# Fitting a helical minibinder to a Sulfolobales pyrophosphokinase

The target is 6-hydroxymethyl-7,8-dihydropterin pyrophosphokinase from Sulfolobales: MNMKIKNDYVEKLNIIRDKRVAVVGAGPNLVSVNEISEDLIISADGATNFLYEHGIIPDIIVTDLDGISVFPEESIYVVHAHGDNIRKLYKVNNMKIVIGSAQVFPFGNIHLFGGFTDGDRAVILAKLFKAKEIVLYGMDFDSGYVGKYSKPYYEQNLPANWVKRNKLKIAKQIIEQVLSKDL

The starting binder has 63 residues: NPMDDFIEILGEMDELEDEVQELIAKFEKSGDNSPESIKKAQKKIARRVKKFLKKLKKLLKKQ

The two are predicted to dock like this:
Amino acid sequence: MNMKIKNDYVEKLNIIRDKRVAVVGAGPNLVSVNEISEDLIISADGATNFLYEHGIIPDIIVTDLDGISVFPEESIYVVHAHGDNIRKLYKVNNMKIVIGSAQVFPFGNIHLFGGFTDGDRAVILAKLFKAKEIVLYGMDFDSGYVGKYSKPYYEQNLPANWVKRNKLKIAKQIIEQVLSKDL
Amino acid sequence: NPMDDFIEILGEMDELEDEVQELIAKFEKSGDNSPESIKKAQKKIARRVKKFLKKLKKLLKKQ
């Protein structure tokens, strides 16, 4: 069963076109980010919490609802809930400008992939809407750690286990493909 | 329409996520944590990711 996408606000994503776009993920080195100089900021899920704490309001927020715990009113939300994150759809009530979809498979286990794919989704979004340039922040997939801002209840960066390291490797491969000049 | 392409790619990413999770679960159920078993599981995941990356390249080139 697929939730219907609300398309009334999709045209607002055209602000990406021809911009220098910062894509901000919740990776371990996010805590070291002091300045973002790009024209437009897209935050992925829990990275939004960090930016908000530091007085930065992202223009666009890409989230599966897992890590996000603050909801700036001005931001455009691109919501994609998958698996167990469907249960977090109540968070959408805190959002003014929402573009969204959800997918639930009728049989089999519903598993959460975690927040690492929201960074990938954000980069793909920026690419498809013709960003002039994409600059990555907090997207350090080789660190061996999961970022403090990946979940709202984490108090520090945590070592990545074997499963998480493989998921981070996949996220990196996707980003590299999307940003390849051969495209 | 870039939003339609975005949604299609998200669907392909969801399928990848589910299949990788299934491969991980199968590895964990085996109870075999030898380096050879880990390497075998990683090869299966890599093959699935390669299939996805080929499709992603096609979808991005439609732009």

The binder's first helix runs from the target's hydrophobic Ile124, Leu125 and Leu128, past Arg121, toward a loop around Phe113. Its second helix follows the target from Trp162 to Leu183.

All structures and effects here come from computation, and none has been confirmed by experiment. Each mutant is built from, and compared with, the template: the best binder so far.

## The hydrophobic faces of the helices

What happens with Phe6→Leu, Leu16→Phe, Phe52→Leu and Leu60→Ala? The mutant ranks far lower. In the template, Phe6 rests among target Val78, Ile124, Leu125 and Leu128, Phe52 meets target Ile174, and Leu60 covers target Val178 and Leu183. Shrinking all three may leave hollows, but the mutant cannot be placed reliably enough to tell.

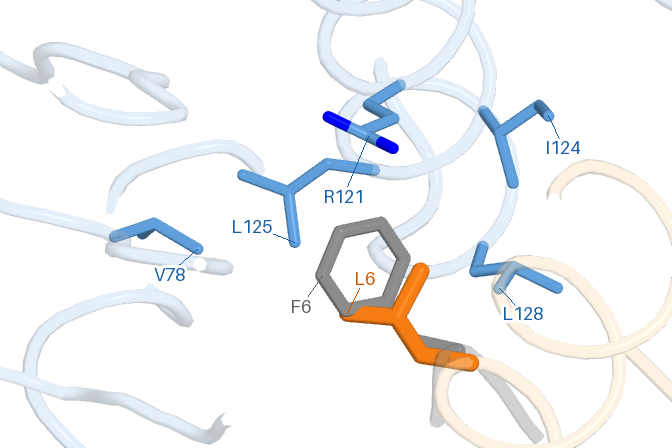
Phe6→Leu is overlaid on the template's pose near target Val78, Ile124 and Leu128, with the old side chain gray, the new one orange and target residues blue. These views use one predicted model apiece and draw its polar contacts as dashes; the text counts only contacts that most of the models share.

How does the binder take Ile7→Leu, Ile45→Met, Leu53→Glu and Leu56→Tyr? It is predicted to bind much more weakly. Leu53 lay against target Gln173, Ile174 and Gln177, whereas glutamate keeps only Gln177. Putting a charge beside a hydrophobic surface plausibly costs more than Tyr56 gains by reaching target Val178.

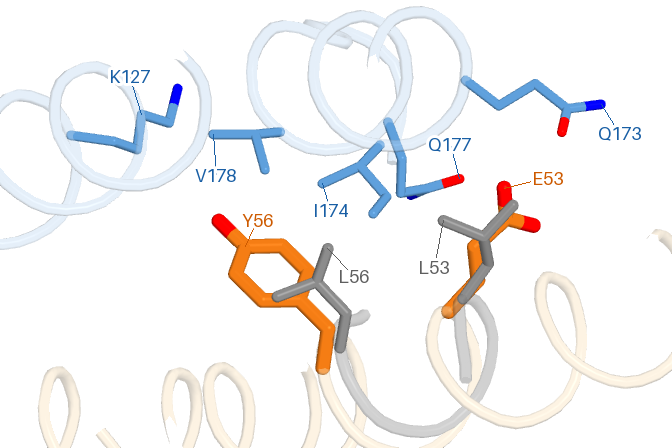
Leu53→Glu and Leu56→Tyr are shown with target Gln173, Ile174, Gln177 and Val178.

What about Phe6→Leu with Met13→Lys, Glu17→Leu and Gln42→Ser? This mutant ranks lower. Lys13 forms a salt bridge with target Asp120, though it sits near the positive Arg121. Leu6 no longer reaches target Val78 or Arg121, and Ser42 only grazes target Trp162, so lost packing may outweigh the new charge pair.

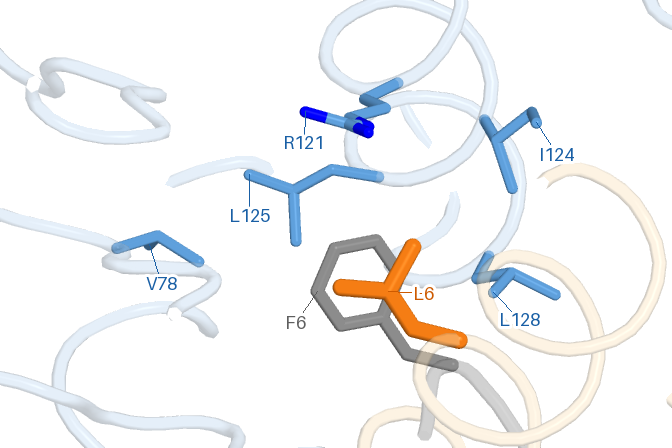
Phe6→Leu is shown among target Val78, Arg121, Ile124, Leu125 and Leu128.

## Around the target's Trp162 and glycine loop

Do Gln21→Asn, Ile38→Lys, Lys40→Tyr and Ile45→Met change the picture? The set is predicted to be beneficial and becomes the template. Asn21 trades contact with target His111 for a hydrogen bond to Lys167. Met45 packs against target Trp162 and Asn166, where isoleucine made only glancing contact with that helix. Lys38 stays on Trp162, and Tyr40 has no steady partner. The hydrogen bond and fuller packing may both help, though Met45 also appeared in a much poorer mutant.

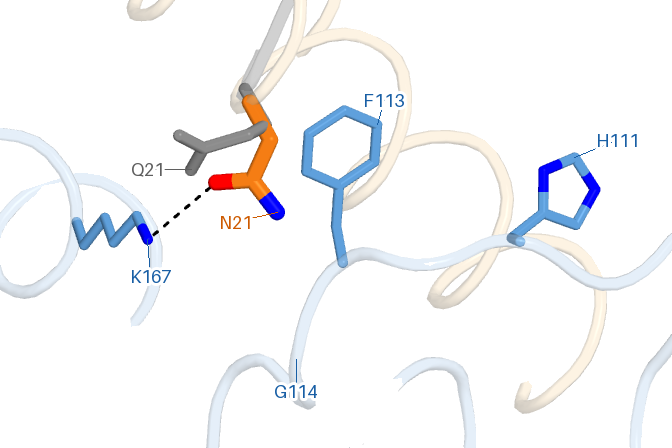
Gln21→Asn is shown with target His111, Phe113 and Lys167.

Where do Ile9→Arg, Leu16→Tyr, Glu17→Leu and Leu56→Ala lead? By the model, this mutant is less likely to bind. Leu17 stays on target Gly115 and Phe116 but cannot keep the salt bridge that Glu17 now makes with Arg121. Arg9 leaves target Ile124 and Leu128, and Ala56 leaves Gln177. The whole binder also shifts, making any one loss hard to weigh.

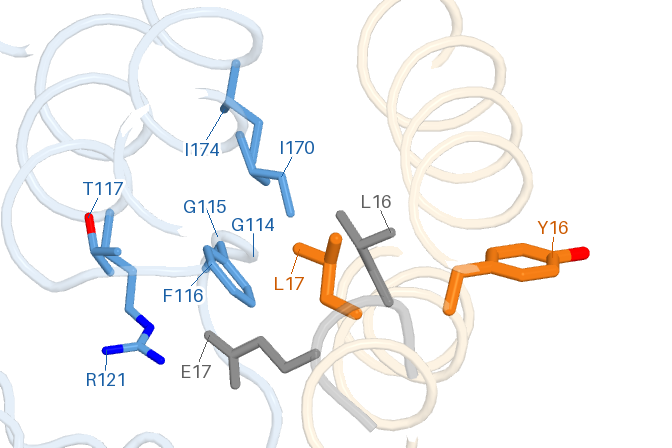
Glu17→Leu and Leu16→Tyr are shown beside target Gly115, Phe116 and Arg121.

What is the effect of Glu17→Asp, Glu22→Val, Leu56→Phe and Gln63→Thr? The combination is predicted to be deleterious. Aspartate keeps the charge but is shorter, and it ends up against target His111, without the bridge to Arg121. Phe56 spreads onto target Ile124, Ile174 and Val178, a reminder that more contact need not mean a better design.

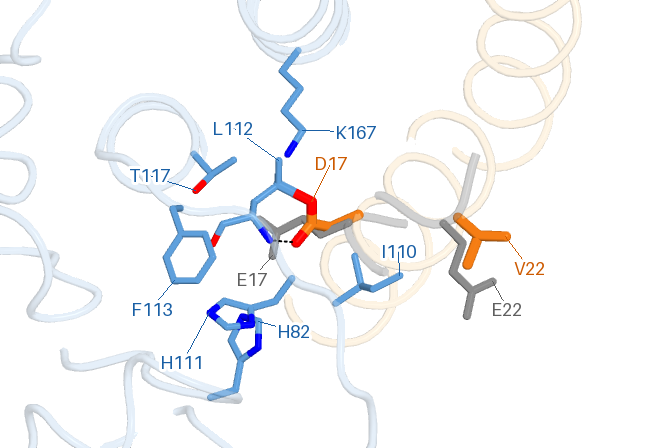
Glu17→Asp and Glu22→Val are shown with target His111, Phe113 and Lys167.

## Along the first helix

How do Phe6→Tyr, Ile7→Met, Asn21→Asp and Lys39→Glu compare? They are predicted to be neutral, and the template stays. Tyr6 keeps most of the phenylalanine's packing and hydrogen-bonds to the backbone of target Arg121. Asp21 turns the link with target Lys167 into a salt bridge. Both substitutions roughly preserve shape, which may explain the tolerance.

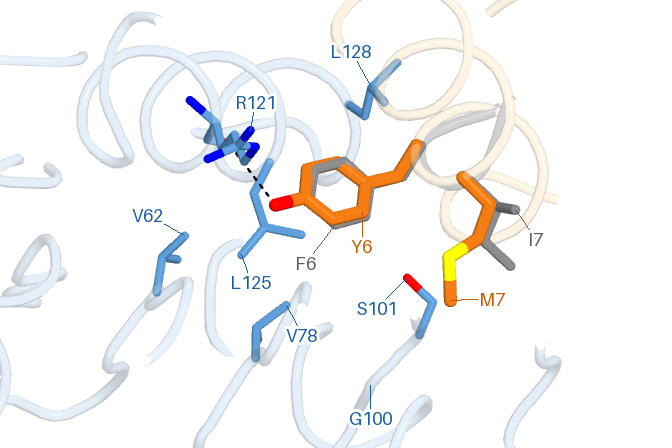
Phe6→Tyr and Ile7→Met are shown near target Val78, Ser101, Arg121 and Leu125.

And Met3→Tyr, Asp14→Ser, Glu17→Met and Gln63→Leu? The rank is essentially unchanged. Positions 14 and 17 both give up salt bridges to target Arg121, while Tyr3 adds packing on target Leu13 and Ile99 and a hydrogen bond to the Gly100 backbone. Either gains offset losses or those bridges matter less than they appear to.

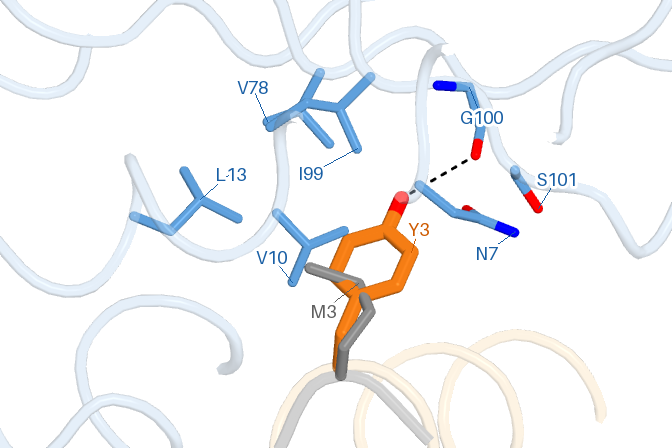
Met3→Tyr is shown with target Val10, Leu13, Ile99 and Gly100.

What follows from Leu16→Arg, Glu17→Arg, Met45→Gln and Leu53→His? Predicted binding weakens sharply. Arg17 puts a positive charge beside target Arg121, replacing attraction with likely repulsion. On the second helix, the polar Gln45 and His53 lose target Trp162 and Ile174 respectively.

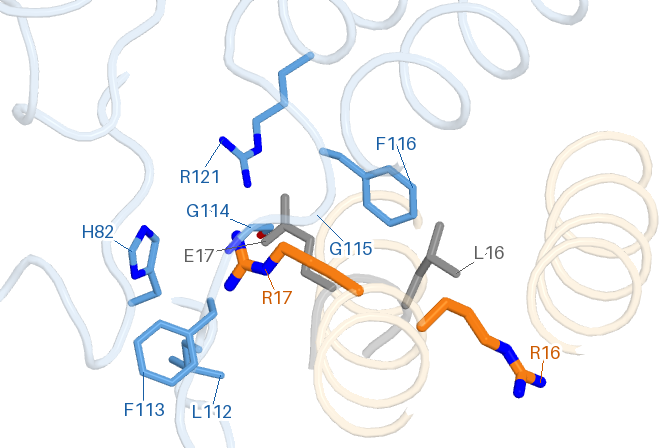
Glu17→Arg and Leu16→Arg are shown by target Gly115, Phe116 and Arg121.

How does a mutant with Ile9→Val, Asp18→His, Val20→Glu and Ile24→Val fare? It ranks far below the template. Glu20 pairs with target Lys167 but abandons the hydrophobic contact with Ile170. Val9 falls short of target Leu128, His18 loses the hydrogen bond to target His111, and Glu17's salt bridge disappears. The new charge pair apparently cannot compensate.

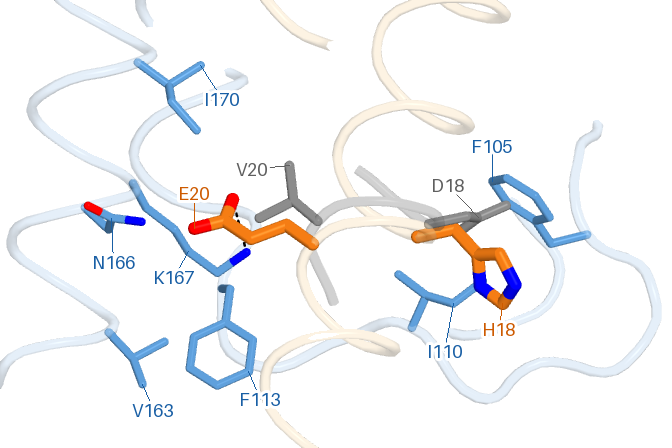
Asp18→His and Val20→Glu are shown with target Ile110, Lys167 and Ile170.

What comes of Phe6→Trp, Gly11→Pro, Leu56→Phe and Gln63→Pro? The model finds binding much less likely. Trp6 loses target Val78 and Ile124 and leans toward Phe129, suggesting that its double ring is too large for the pocket. Pro63 lets go of target Leu128 and Lys130. Pro11 has no steady target contact, but proline tends to disrupt helices.

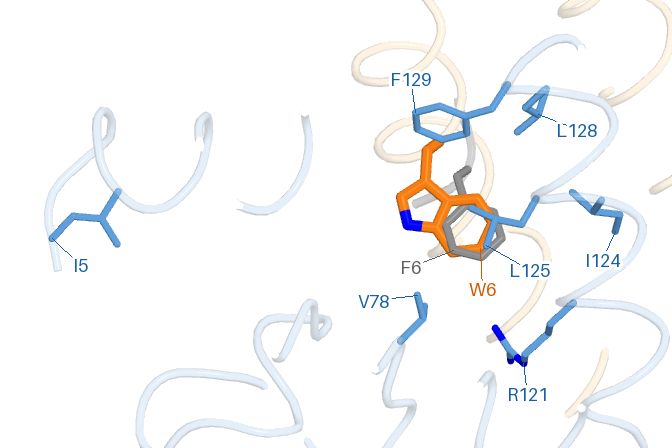
Phe6→Trp is shown with target Val78, Ile124, Leu128 and Phe129.

## The target's Arg121 and the interface edges

What do Leu10→Tyr, Asp14→Glu, Glu17→Phe and Met45→Glu do together? They are predicted to be strongly deleterious. Both salt bridges to target Arg121 vanish, although an earlier mutant tolerated that. Here Glu45 also comes off target Trp162 and brings a charge against Ile170, while binder Gln42 loses Trp162 and Asn166. Damage along both helices may account for the drop.

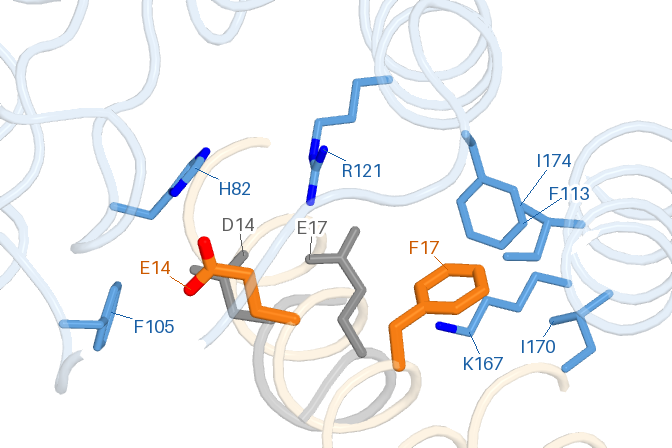
Glu17→Phe and Asp14→Glu are shown with target Phe105, Phe113, Arg121 and Ile170.

Where does the binder stand after Met3→Gln, Asp18→Ile, Phe52→Trp and Leu56→Met? It ranks much lower. Polar Gln3 keeps target Val10 but loses Ile5 and Phe129, and Met56 slips off target Gln177. The bulkier Trp52 still touches only target Ile174. Binder Phe6 also loses target Ile124, hinting at a disturbed fit.

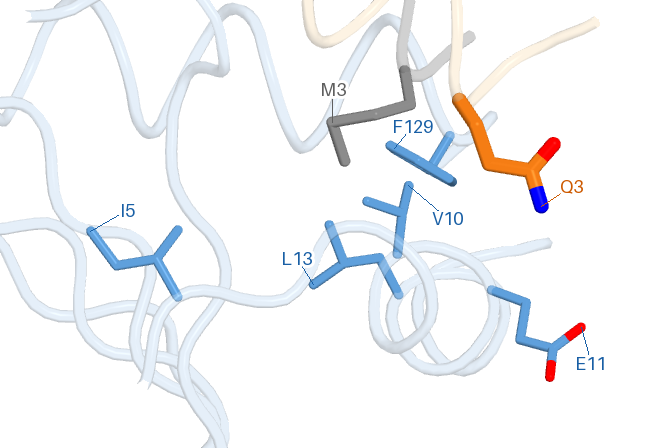
Met3→Gln is shown with target Ile5, Val10 and Phe129.

Do Pro2→Ala, Asp18→Ser, Ile24→Ser and Lys57→Ala matter? Their predicted effect is neutral. Ala2 still meets target Leu128 and Phe129, and Ser24 still meets target Val163. Ser18 gives up the hydrogen bond to target His111, which therefore seems dispensable.

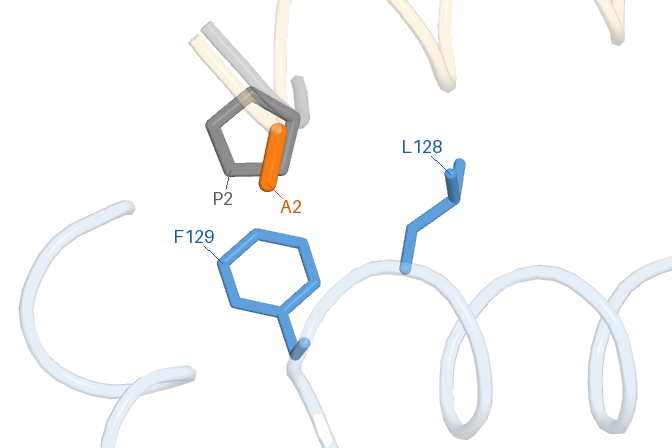
Pro2→Ala is shown beside target Leu128 and Phe129.

What happens on combining Phe6→Tyr, Leu10→Met, Met13→Arg and Gln42→Glu? This mutant is predicted to bind more tightly and takes over as the template. Tyr6 stays in the pocket, and Met10 adds target Ile124 to its contacts with His80 and Arg121. Met13 touched only target Arg121; Arg13 also packs on Phe116, hydrogen-bonds to the Thr117 backbone and pairs with Asp120, despite the like charge nearby. Glu42 moves its hydrogen bond from target Asn166 to Trp162. Lys13 reached Asp120 in a lower-ranking mutant, so that bridge is no guarantee, and the credit belongs to the set.

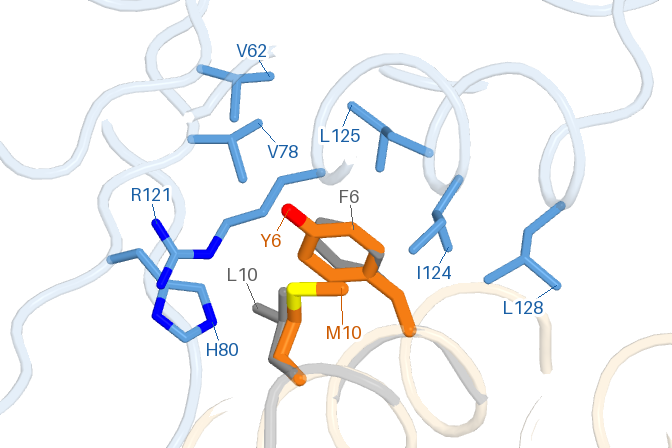
Phe6→Tyr and Leu10→Met are shown with target Val78, His80, Arg121 and Ile124.

How about Arg13→His, Glu28→Phe, Val49→Leu and Gln63→Asn? The mutant ranks about level with the template. His13 keeps target Phe116 and replaces the Asp120 salt bridge with a hydrogen bond, suggesting that a full charge is optional. Phe28 extends to target Val163 and Leu49 to target Gln173 and Ile174, with no net gain.

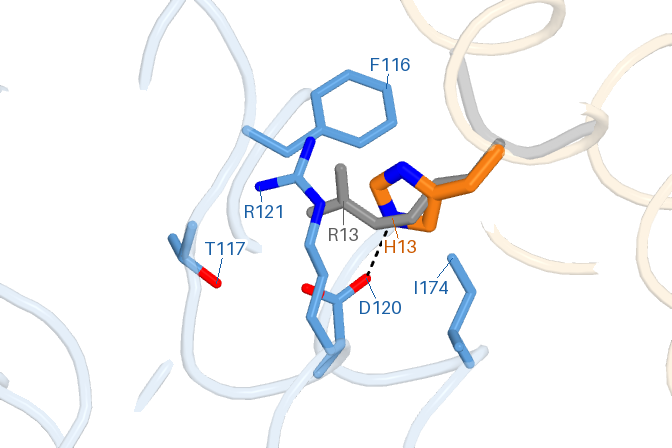
Arg13→His is shown with target Phe116, Thr117, Asp120 and Arg121.

What changes with Ile7→Gln, Asp18→Ala, Lys57→Arg and Lys61→Arg? Predicted binding stays much the same. Gln7 only brushes target Ser101, Ala18 drops a hydrogen bond to target His82, and Arg57 gains one to target Gln177. Binder Asp14 loses its bridge to target Arg121, again without an evident penalty.

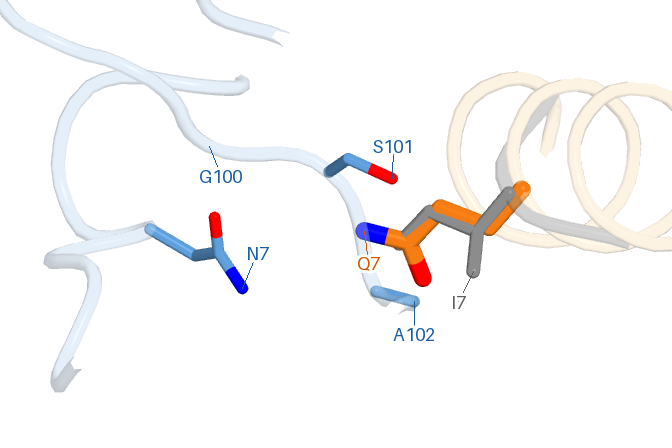
Ile7→Gln is shown near target Gly100, Ser101 and Ala102.

## What this target wants from a binder

The best design carries Phe6→Tyr, Leu10→Met, Met13→Arg, Gln21→Asn, Ile38→Lys, Lys40→Tyr, Gln42→Glu and Ile45→Met. It ranks higher than the start, and its interface is confidently predicted: NPMDDYIEIMGERDELEDEVNELIAKFEKSGDNSPESKKYAEKKMARRVKKFLKKLKKLLKKQ

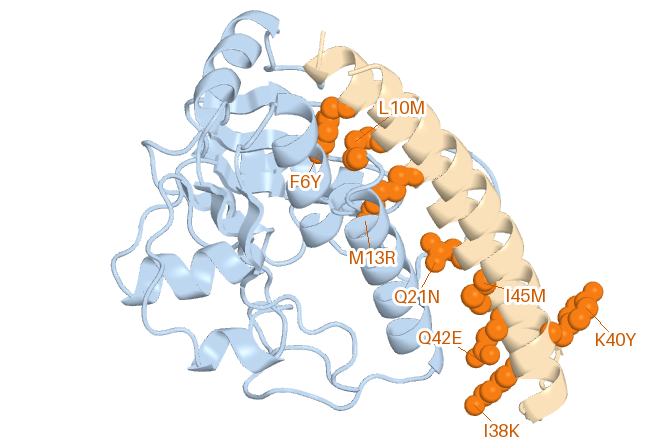
The final complex is shown with the target pale blue, the binder pale orange and the side chains that differ from the start as orange spheres.

Because mutations came in groups, preferences at single positions are inferences. The predictions favor phenylalanine or tyrosine at binder position 6, in the target pocket formed by Val78, Ile124, Leu125 and Leu128, with hydrophobic neighbors at 3, 9 and 10. They also favor hydrophobic cover along target Trp162 to Leu183, supplied by binder Val20, Met45, Phe52, Leu53 and Leu60. Every mutant that replaces binder Leu56 ranks lower.

In the polar middle, the predictions favor arginine or histidine at binder position 13, facing target Asp120, and asparagine or aspartate at 21, facing target Lys167. Glutamate is the safest choice at 17, although methionine is tolerated in one combination. Binder positions 2, 7, 18, 24 and 57 accept some substitutions.

The predictions argue against leucine or tryptophan at binder position 6, a positive charge at 17, polar replacements at 20, 45 or 53, and proline within the first helix.